# Side-chain swaps in a nanobody against SKA complex subunit 1

The target is SKA complex subunit 1: MRGRLTLAQINTTLQALHAAAASKYKILHQNPKSMPTAVCSLYHRFQEEETKETKGEIFVVEADLKEFTQLKMDKRFHTILNVLRHCQRVREVRGGRLVRYVLC

The starting nanobody, numbered sequentially like the target: QVQLQESGGGLVQAGGSLRLSCTASGRTSDTLSMGWFRQAPGKDREFVAAIRLQLGTTDNAGSVKGRFTISRDNAKNTVYLQMNSLKPEDTAVYYCAAADSFRLRDLDKYAYWGQGTQVTVSS

A model of the two together, with the target as the first chain:
Amino acid sequence: MRGRLTLAQINTTLQALHAAAASKYKILHQNPKSMPTAVCSLYHRFQEEETKETKGEIFVVEADLKEFTQLKMDKRFHTILNVLRHCQRVREVRGGRLVRYVLC
Amino acid sequence: QVQLQESGGGLVQAGGSLRLSCTASGRTSDTLSMGWFRQAPGKDREFVAAIRLQLGTTDNAGSVKGRFTISRDNAKNTVYLQMNSLKPEDTAVYYCAAADSFRLRDLDKYAYWGQGTQVTVSS
């Protein structure tokens, strides 16, 4: 069934993107002085990844998807991502050798 | 430097319920996830369910979805596995595990393991 996408597959990926974002921003809302060391490292990475283009937006990077979801960054994922970009549910912002997926 | 103590295993008839508990002690400040794996005789250890302690989010294996519920009590450093509608194929040694990672299904991220508790489901 090469090249076919179901609505369920697309919705699963979109839900995973939103779940990763929810986890990221839940960490960002916490006091870093009260975090485990590994969480504090994530907190600082999230702050360093903010740019002028993403200020006020909700975004995740590939590392966040690997950290918080079971998504595989394979051909199907990228095909679904292209559909989501075409449908204006996701925007890509590139900078500093990093791709940021902004949720719209 | 994290020690895990399981309890709650036993013999139960099919359709019955059990609740497993796992308490973490020692240097638990860097533990991000705890979960349950199981191993039936002659089979590989398989993922059952896990929880991100600080976030409360969970993941369950497909074979136990809707029947097993993982939960936590962070004040007691304890996670629970509520096992309902048990089937003979759920018979296994259940191991509690802890990881310094939010990646719930990655077996190699779990550095600390309990001794295991036997669950036997009779038909």
């Amino acid at each position: 069934m090469r090249g076919r996408l179901t609505l369920a597959q697309i919705n699963t990926t979109l839900q995973a993107l939103h779940a990763a974002a929810a986890s990221k921003y839940k960490i960002l809302h916490q006091n870093p002085k009260s975090m485990p060391t590994a969480v504090c490292s994530l907190y600082h990475r999230f702050q360093e990844e903010e740019t002028k283009e993403t200020k006020g937006e909700i975004f995740v990077v590939e590392a966040d998807l690997k950290e918080f979801t079971q998504l595989k960054m394979d051909k199907r994922f990228h095909t679904i991502l292209n559909v989501l970009r075409h449908c204006q549910r996701v925007r890509e912002v590139r900078g500093g050798r990093l791709v940021r997926y902004v949720l719209c | 430097q994290v020690q895990l103590q399981e309890s709650g295993g036993g013999l139960v008839q099919a359709g019955g319920s059990l609740r497993l508990s796992c308490t973490a002690s020692g240097r638990t400040s860097d533990t991000l996830s705890m979960g349950w794996f199981r191993q039936a005789p002659g089979k590989d250890r398989e993922f059952v369910a896990a929880i991100r302690l600080q976030l409360g989010t969970t993941d369950n294996a497909g074979s136990v979805k809707g029947r097993f519920t993982i939960s936590r009590d962070n004040a007691k450093n304890t996670v629970y596995l509520q096992m309902n509608s048990l089937k003979p194929e759920d018979t296994a040694v259940y191991y509690c595990a802890a990881a310094d990672s939010f990646r719930l299904r990655d077996l190699d991220k779990y550095a600390y393991w309990g001794q295991g508790t036997q669950v036997t489901v009779s038909s």

All structures and binding effects here come from computation, not measurement.

## S to D at position 29, Q to W at 54, L to E at 107

Are these swaps, one in each CDR, bad news for predicted binding? No, it improves, and this design becomes the running best. Binder Q54 hydrogen-bonds to target Q30 and rests on P36. The broad ring of W54 gives up that bond but covers I27, Q30, M35, P36 and V39, while binder L55 gains target F68. The added nonpolar contact may explain the gain, though the other swaps could contribute: position 29 still grazes P36, and 107 stays off the target.

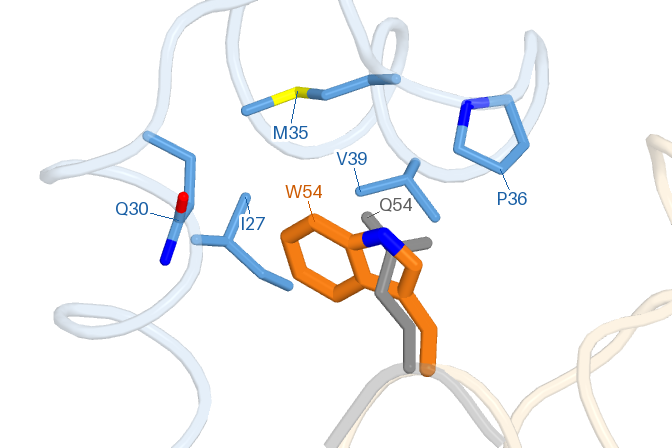
Q to W at position 54, old side chain gray and new orange, with target I27, Q30, M35, P36 and V39 in blue. Throughout, dashed lines are the polar contacts of just the one model drawn; the text goes by what most predictions agree on, which may be fewer bonds.

## T to V at position 31, W to L at 54, T to N at 57

What is the predicted effect on binding? Negative, and strongly so, with no reliable bound structure. Of the three residues replaced, only W54 had steady target contacts, so the smaller leucine may fail to cover its patch.

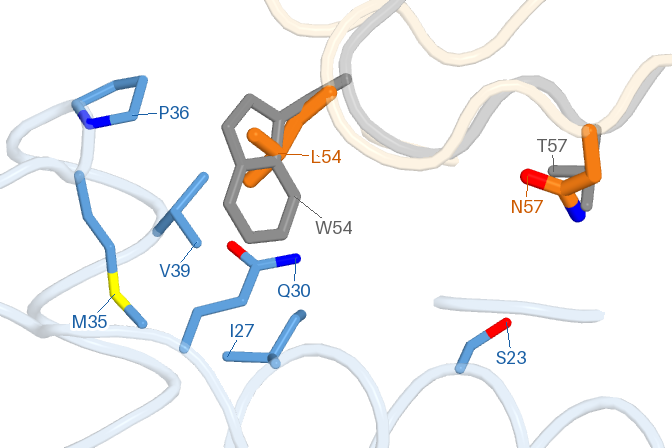
W to L at position 54 and T to N at 57, near target S23, I27, Q30 and V39.

## W to Q at position 54, D to L at 106

True or false: this pair boosts predicted affinity. False; it falls sharply, and the binder cannot be placed with confidence. The tryptophan's packing is removed, while D106 in CDR3 had no lasting contact to lose. Either swap could be responsible.

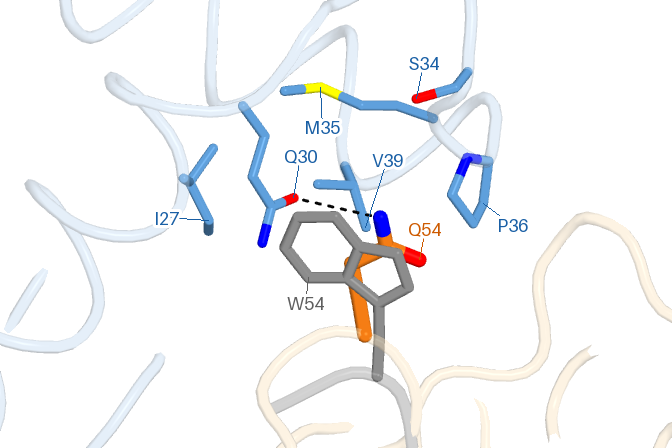
W to Q at position 54, near target I27, Q30, M35 and V39.

## W to Q at position 54, R to L at 103

What's the verdict on this pair? Very favourable: predicted binding improves greatly, giving a new running best. Q54 hydrogen-bonds to target Q30, including a backbone bond, and packs against Q30 and V39. In CDR3, R103 lay against target E67, whereas L103 settles on F68 and T69, where a nonpolar side chain plausibly suits the aromatic ring.

Binder R52 also gains a bond to target S23, and L55 trades F68 for S23 and I27, although binder L32 and F102 lose their packing on V39. The previous design also had Q54, so its effect evidently depends on the accompanying swap.

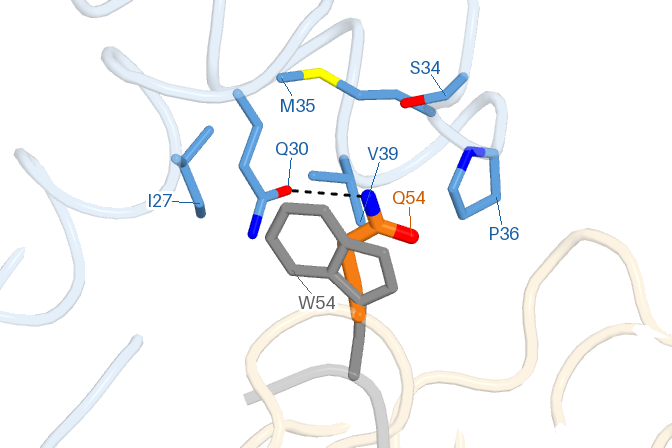
W to Q at position 54, beside target Q30, M35, P36 and V39.

## L to V at position 103, D to S at 106

Is this CDR3 pair bad news for modelled binding? Yes, it suffers badly. The shorter valine leaves target F68 and T69 for Q70, and binder Q54 loses its backbone bond and packing with target Q30. S106 adds a hydrogen bond to Q70, apparently too little to compensate.

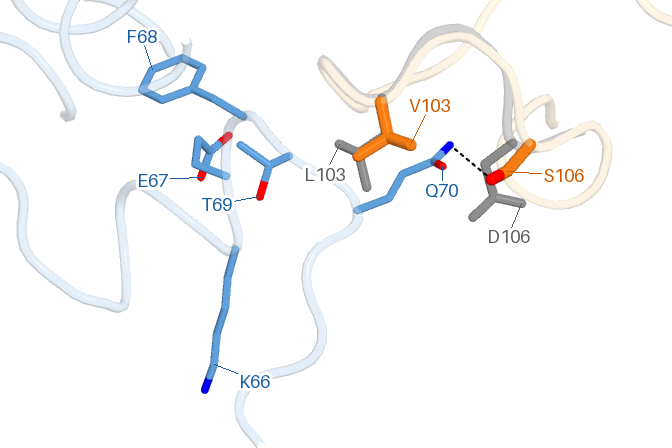
L to V at position 103 and D to S at 106, near target F68, T69 and Q70.

## R to D at position 52, L to I at 55, L to G at 103

How would you sum up the predicted effect? Heavily negative, with no trustworthy pose. Binder R52 bonded to target S23 and the F68 backbone, a job that short, acidic aspartate is unlikely to manage. Isoleucine reshapes the side chain lying on S23, K26 and I27, and glycine removes the one on F68 and T69.

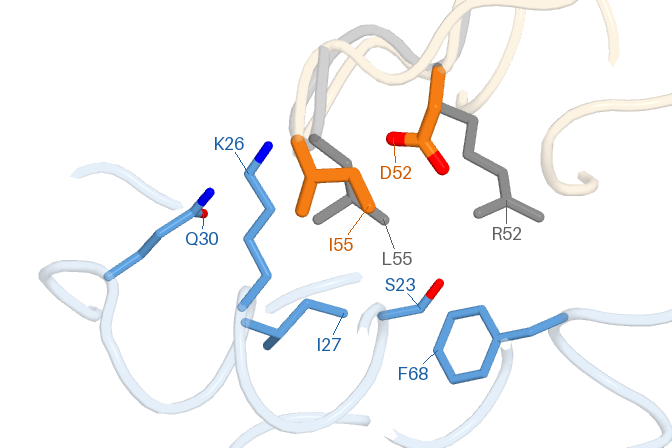
L to I at position 55 and R to D at 52, overlaid on the earlier pose near target S23, K26, I27 and F68.

## D to G at position 30, R to T at 105

True or false: these swaps raise computed affinity. False; it goes down. Binder position 30 loses a faint touch on target A38, while T105 turns a passing contact with Q70 into a hydrogen bond. Binder R52, however, loses its bonds to both S23 and F68, which probably costs more.

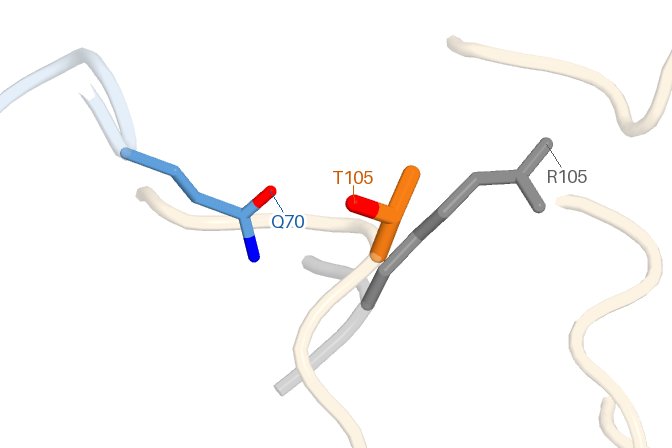
R to T at position 105, beside target Q70.

## Q to W at position 54, L to T at 103

Where does this pair leave predicted binding? Weaker. This time W54 packs only on target P36, and the bonds to Q30 are gone. Small, polar T103 makes no steady contact, and binder L55 slips off S23. F102 gains target I27, but tryptophan does not recover its earlier broad footprint.

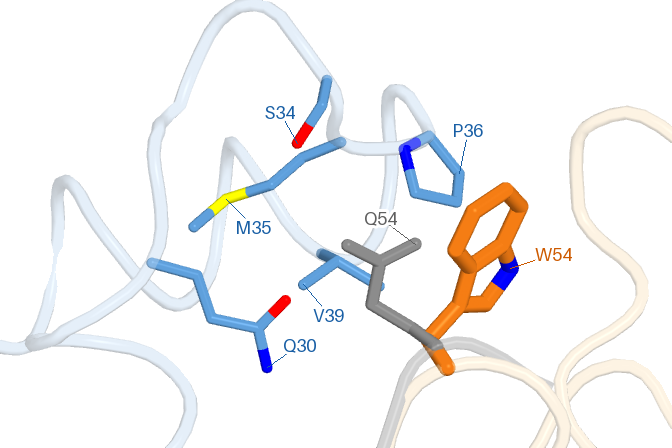
Q to W at position 54, near target Q30, P36 and V39.

## Q to L at position 54, L to F at 55

Do these neighbouring CDR2 swaps hurt modelled binding? Yes, it weakens. Leucine's side chain cannot hydrogen-bond, and L54 only brushes target Q30 and V39. F55 keeps K26 and I27 but loses the packing on S23 and the backbone bond to K26, suggesting that a flat ring fits less well against this helix.

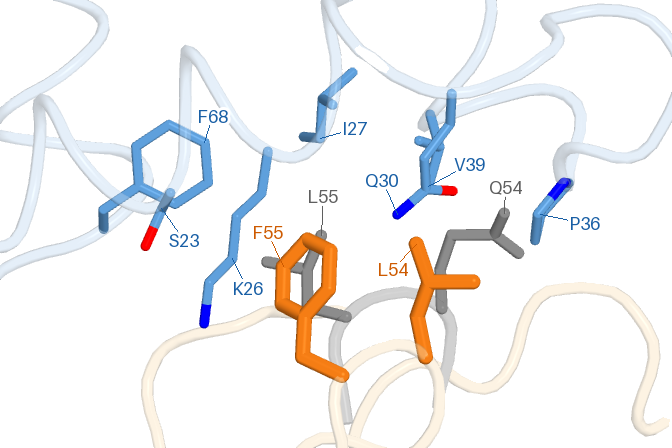
L to F at position 55 and Q to L at 54, near target S23, K26, I27 and Q30.

## D to V at position 30, L to Q at 55, D to K at 106

In brief, what is the expected effect on binding? Strongly negative. The binder adopts a different pose: Q55 lies on target I58 instead of S23, K26 and I27, while V30 grazes target K26 and K106 grazes Q15. Making position 55 polar may remove an anchor, though two charges also change.

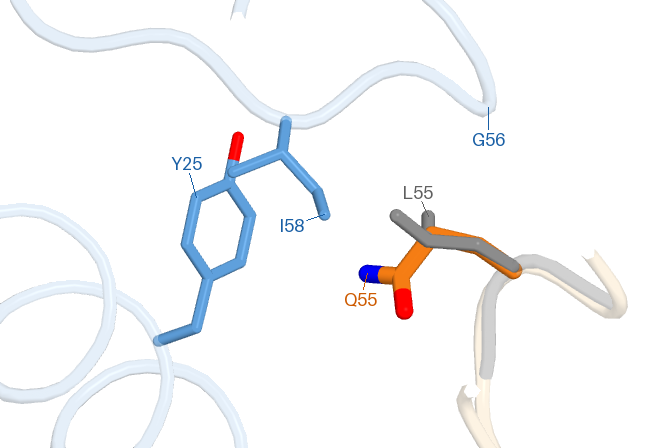
L to Q at position 55, with the old binder overlaid on the new pose near target Y25, G56 and I58.

## L to G at position 32, F to L at 102

True or false: these smaller side chains lift predicted affinity. False; it drops steeply, and no convincing complex emerges. Binder L32 in CDR1 only skimmed target A38 and V39, but F102 in CDR3 packed on L42, E67 and F68. Losing that ring is a plausible cause, as is glycine loosening CDR1.

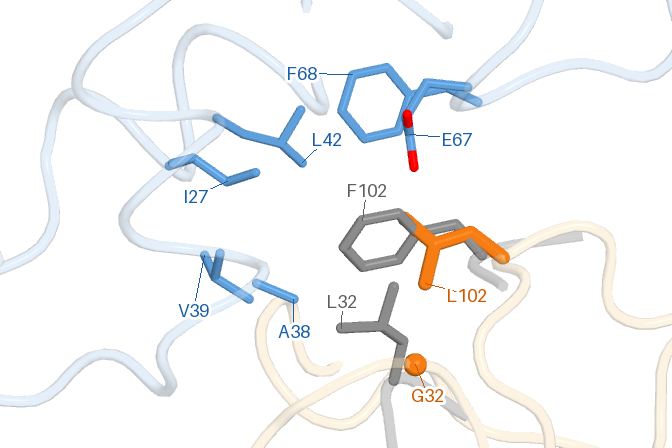
F to L at position 102 and L to G at 32, overlaid on the earlier pose near target V39, L42, E67 and F68.

## R to L at position 52, L to T at 103

What's the verdict here? Very unfavourable for predicted binding, with the pose left uncertain. Leucine cannot supply arginine's bonds to target S23 and F68, and threonine offers less nonpolar surface to F68 and T69. The earlier T103 design kept a pose, which casts suspicion on losing R52.

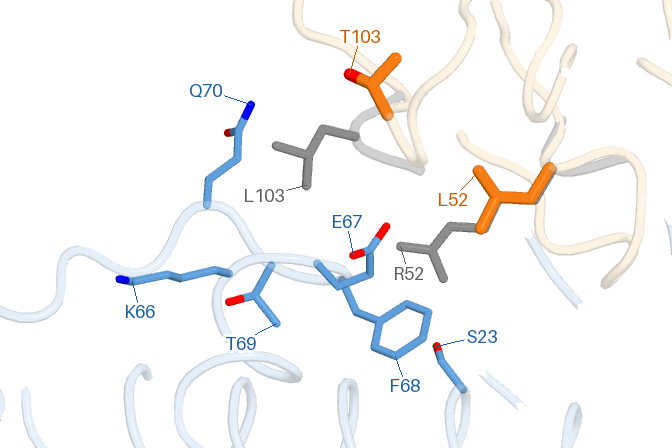
L to T at position 103 and R to L at 52, overlaid on the earlier pose near target S23, F68 and T69.

## L to V at position 55, F to M at 102

Are these nonpolar swaps bad news for computed binding? Yes, it falls a long way. V55 keeps target K26 and I27 but loses S23 and the backbone bond. Flexible M102 touches V39 and F68, giving up L42 and E67. Binder Q54 shifts its packing from Q30 to M35, and new contacts from R52 and T57 do not rescue the design. Shape seems to matter as well as hydrophobicity.

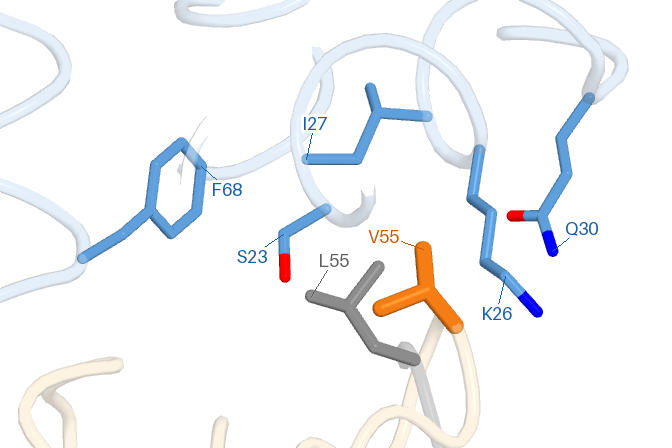
L to V at position 55, near target S23, K26 and I27.

## Q to Y at position 54, L to Y at 55, L to Q at 103

What verdict describes the predicted effect? Negative, by a wide margin, and no dependable pose is found. Two bulky tyrosines may crowd target K26, I27 and Q30, while glutamine puts a polar group where leucine met F68.

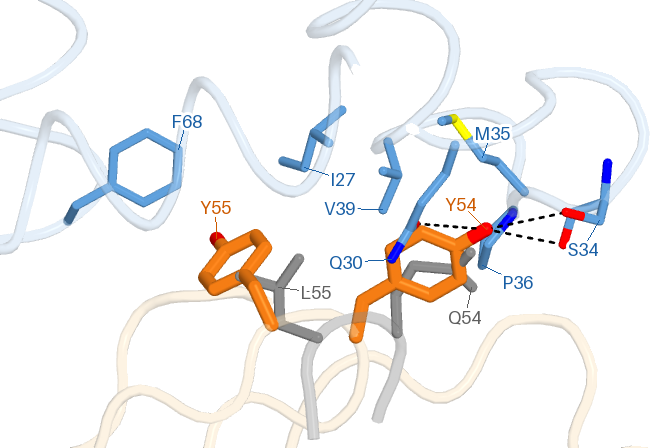
L to Y at position 55 and Q to Y at 54, near target I27, Q30 and F68.

## Q to L at position 54, F to W at 102

True or false: this pair strengthens modelled binding. False; it is much weaker. W102 covers target I27, V39, E67 and F68 and bonds to E67, but leaves L42. Meanwhile L54 keeps only V39, losing the bonds to Q30, and binder L55 loses I27. The larger ring's new contacts apparently cannot offset these losses.

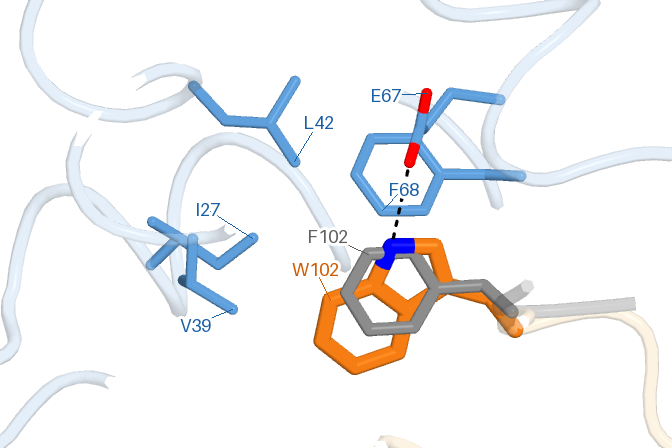
F to W at position 102, among target I27, V39, L42, E67 and F68.

## L to M at position 32, R to Y at 52

How does this pair fare? Very poorly: predicted binding drops, with no credible placement on the target. L32 had only light contacts, so the likelier cause is rigid tyrosine failing to bridge target S23 and F68 as arginine did.

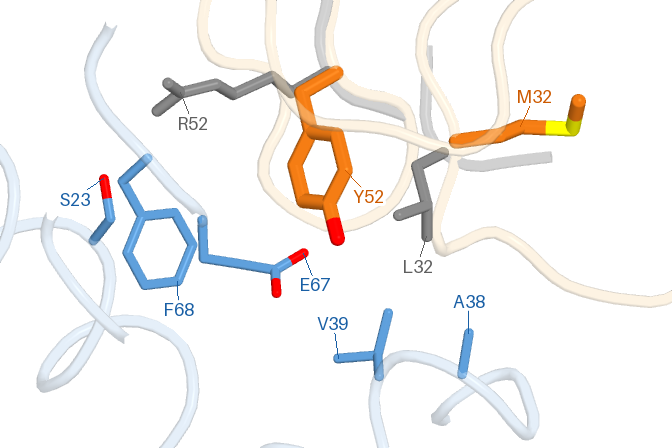
R to Y at position 52 and L to M at 32, overlaid on the earlier pose near target S23, A38, V39 and F68.

## L to F at position 55, T to N at 57

Is this CDR2 pair bad news for expected binding? Yes, it suffers greatly. F55 again loses target S23 and the backbone bond to K26, and binder Q54 loses its backbone bond and packing with Q30. N57, like the threonine before it, finds no steady partner.

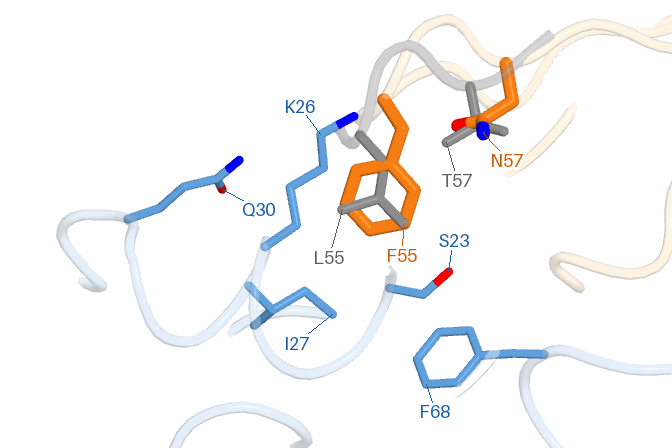
L to F at position 55 and T to N at 57, near target S23, K26, I27 and Q30.

## T to Q at position 57, A to K at 111

What happens to predicted binding? It improves, making this the running best. Binder T57 had no steady contact, but the longer glutamine hydrogen-bonds to target S23, already a partner of R52 and L55. That reach probably helps. Position 111 in CDR3 stays off the target, though an indirect contribution is possible.

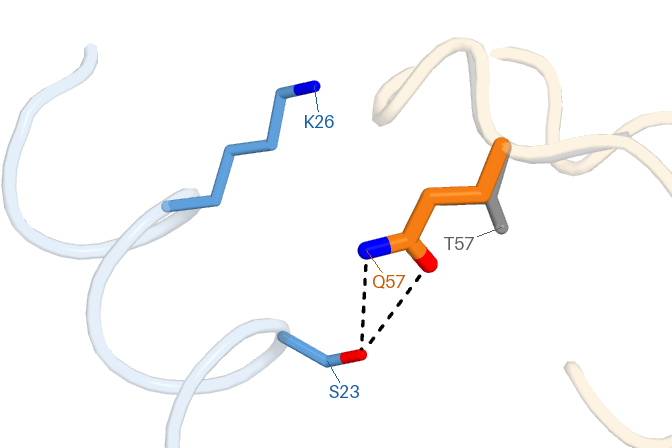
T to Q at position 57, near target S23 and K26.

## D to T at position 29, L to F at 55

True or false: these swaps boost computed affinity. False; it falls sharply. Binder D29 grazed target P36, T37 and A38, and T29 grazes only P36. F55 once more loses S23 and the backbone bond to K26, while Q54 leaves V39 and Q57 loses its bond to S23. The ring may be unsettling its CDR2 neighbours.

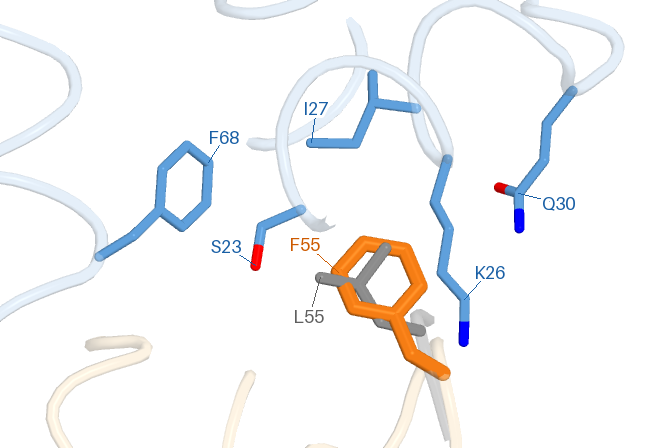
L to F at position 55, near target S23, K26 and I27.

## What this target wants from a binder

The best design overall is the one that introduces Q57 and K111, carrying D29, L103 and E107 forward with the original Q54 restored. It has a confidently modelled interface and is predicted to bind far better than the start.

Its sequence is: QVQLQESGGGLVQAGGSLRLSCTASGRTDDTLSMGWFRQAPGKDREFVAAIRLQLGQTDNAGSVKGRFTISRDNAKNTVYLQMNSLKPEDTAVYYCAAADSFLLRDEDKYKYWGQGTQVTVSS

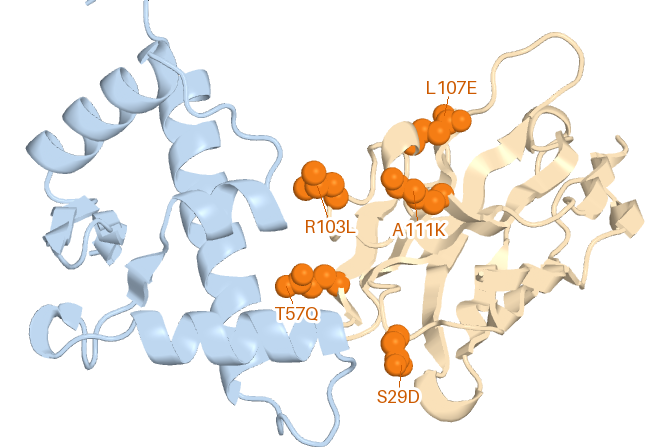
The final complex, target pale blue and binder pale orange, with side chains that differ from the start as orange spheres.

In CDR2, the predictions favor long hydrogen-bonding side chains around one leucine. Binder R52 links target S23 to the F68 backbone, Q54 bonds to Q30 while packing on P36 and V39, and Q57 bonds to S23. L55 lies along S23, K26 and I27, with a backbone bond to K26. In CDR3 they favor nonpolar packing: F102 on target L42, E67 and F68, and L103 on F68 and T69.

They argue against replacing R52, L55 or F102, even with similar residues, against smaller or polar side chains at 103, and against trading central contacts for a bond to target Q70. Tryptophan at 54 features in an early gain, but glutamine is the choice supported alongside L103. Because the swaps come in groups, these preferences are inferences from recurring patterns.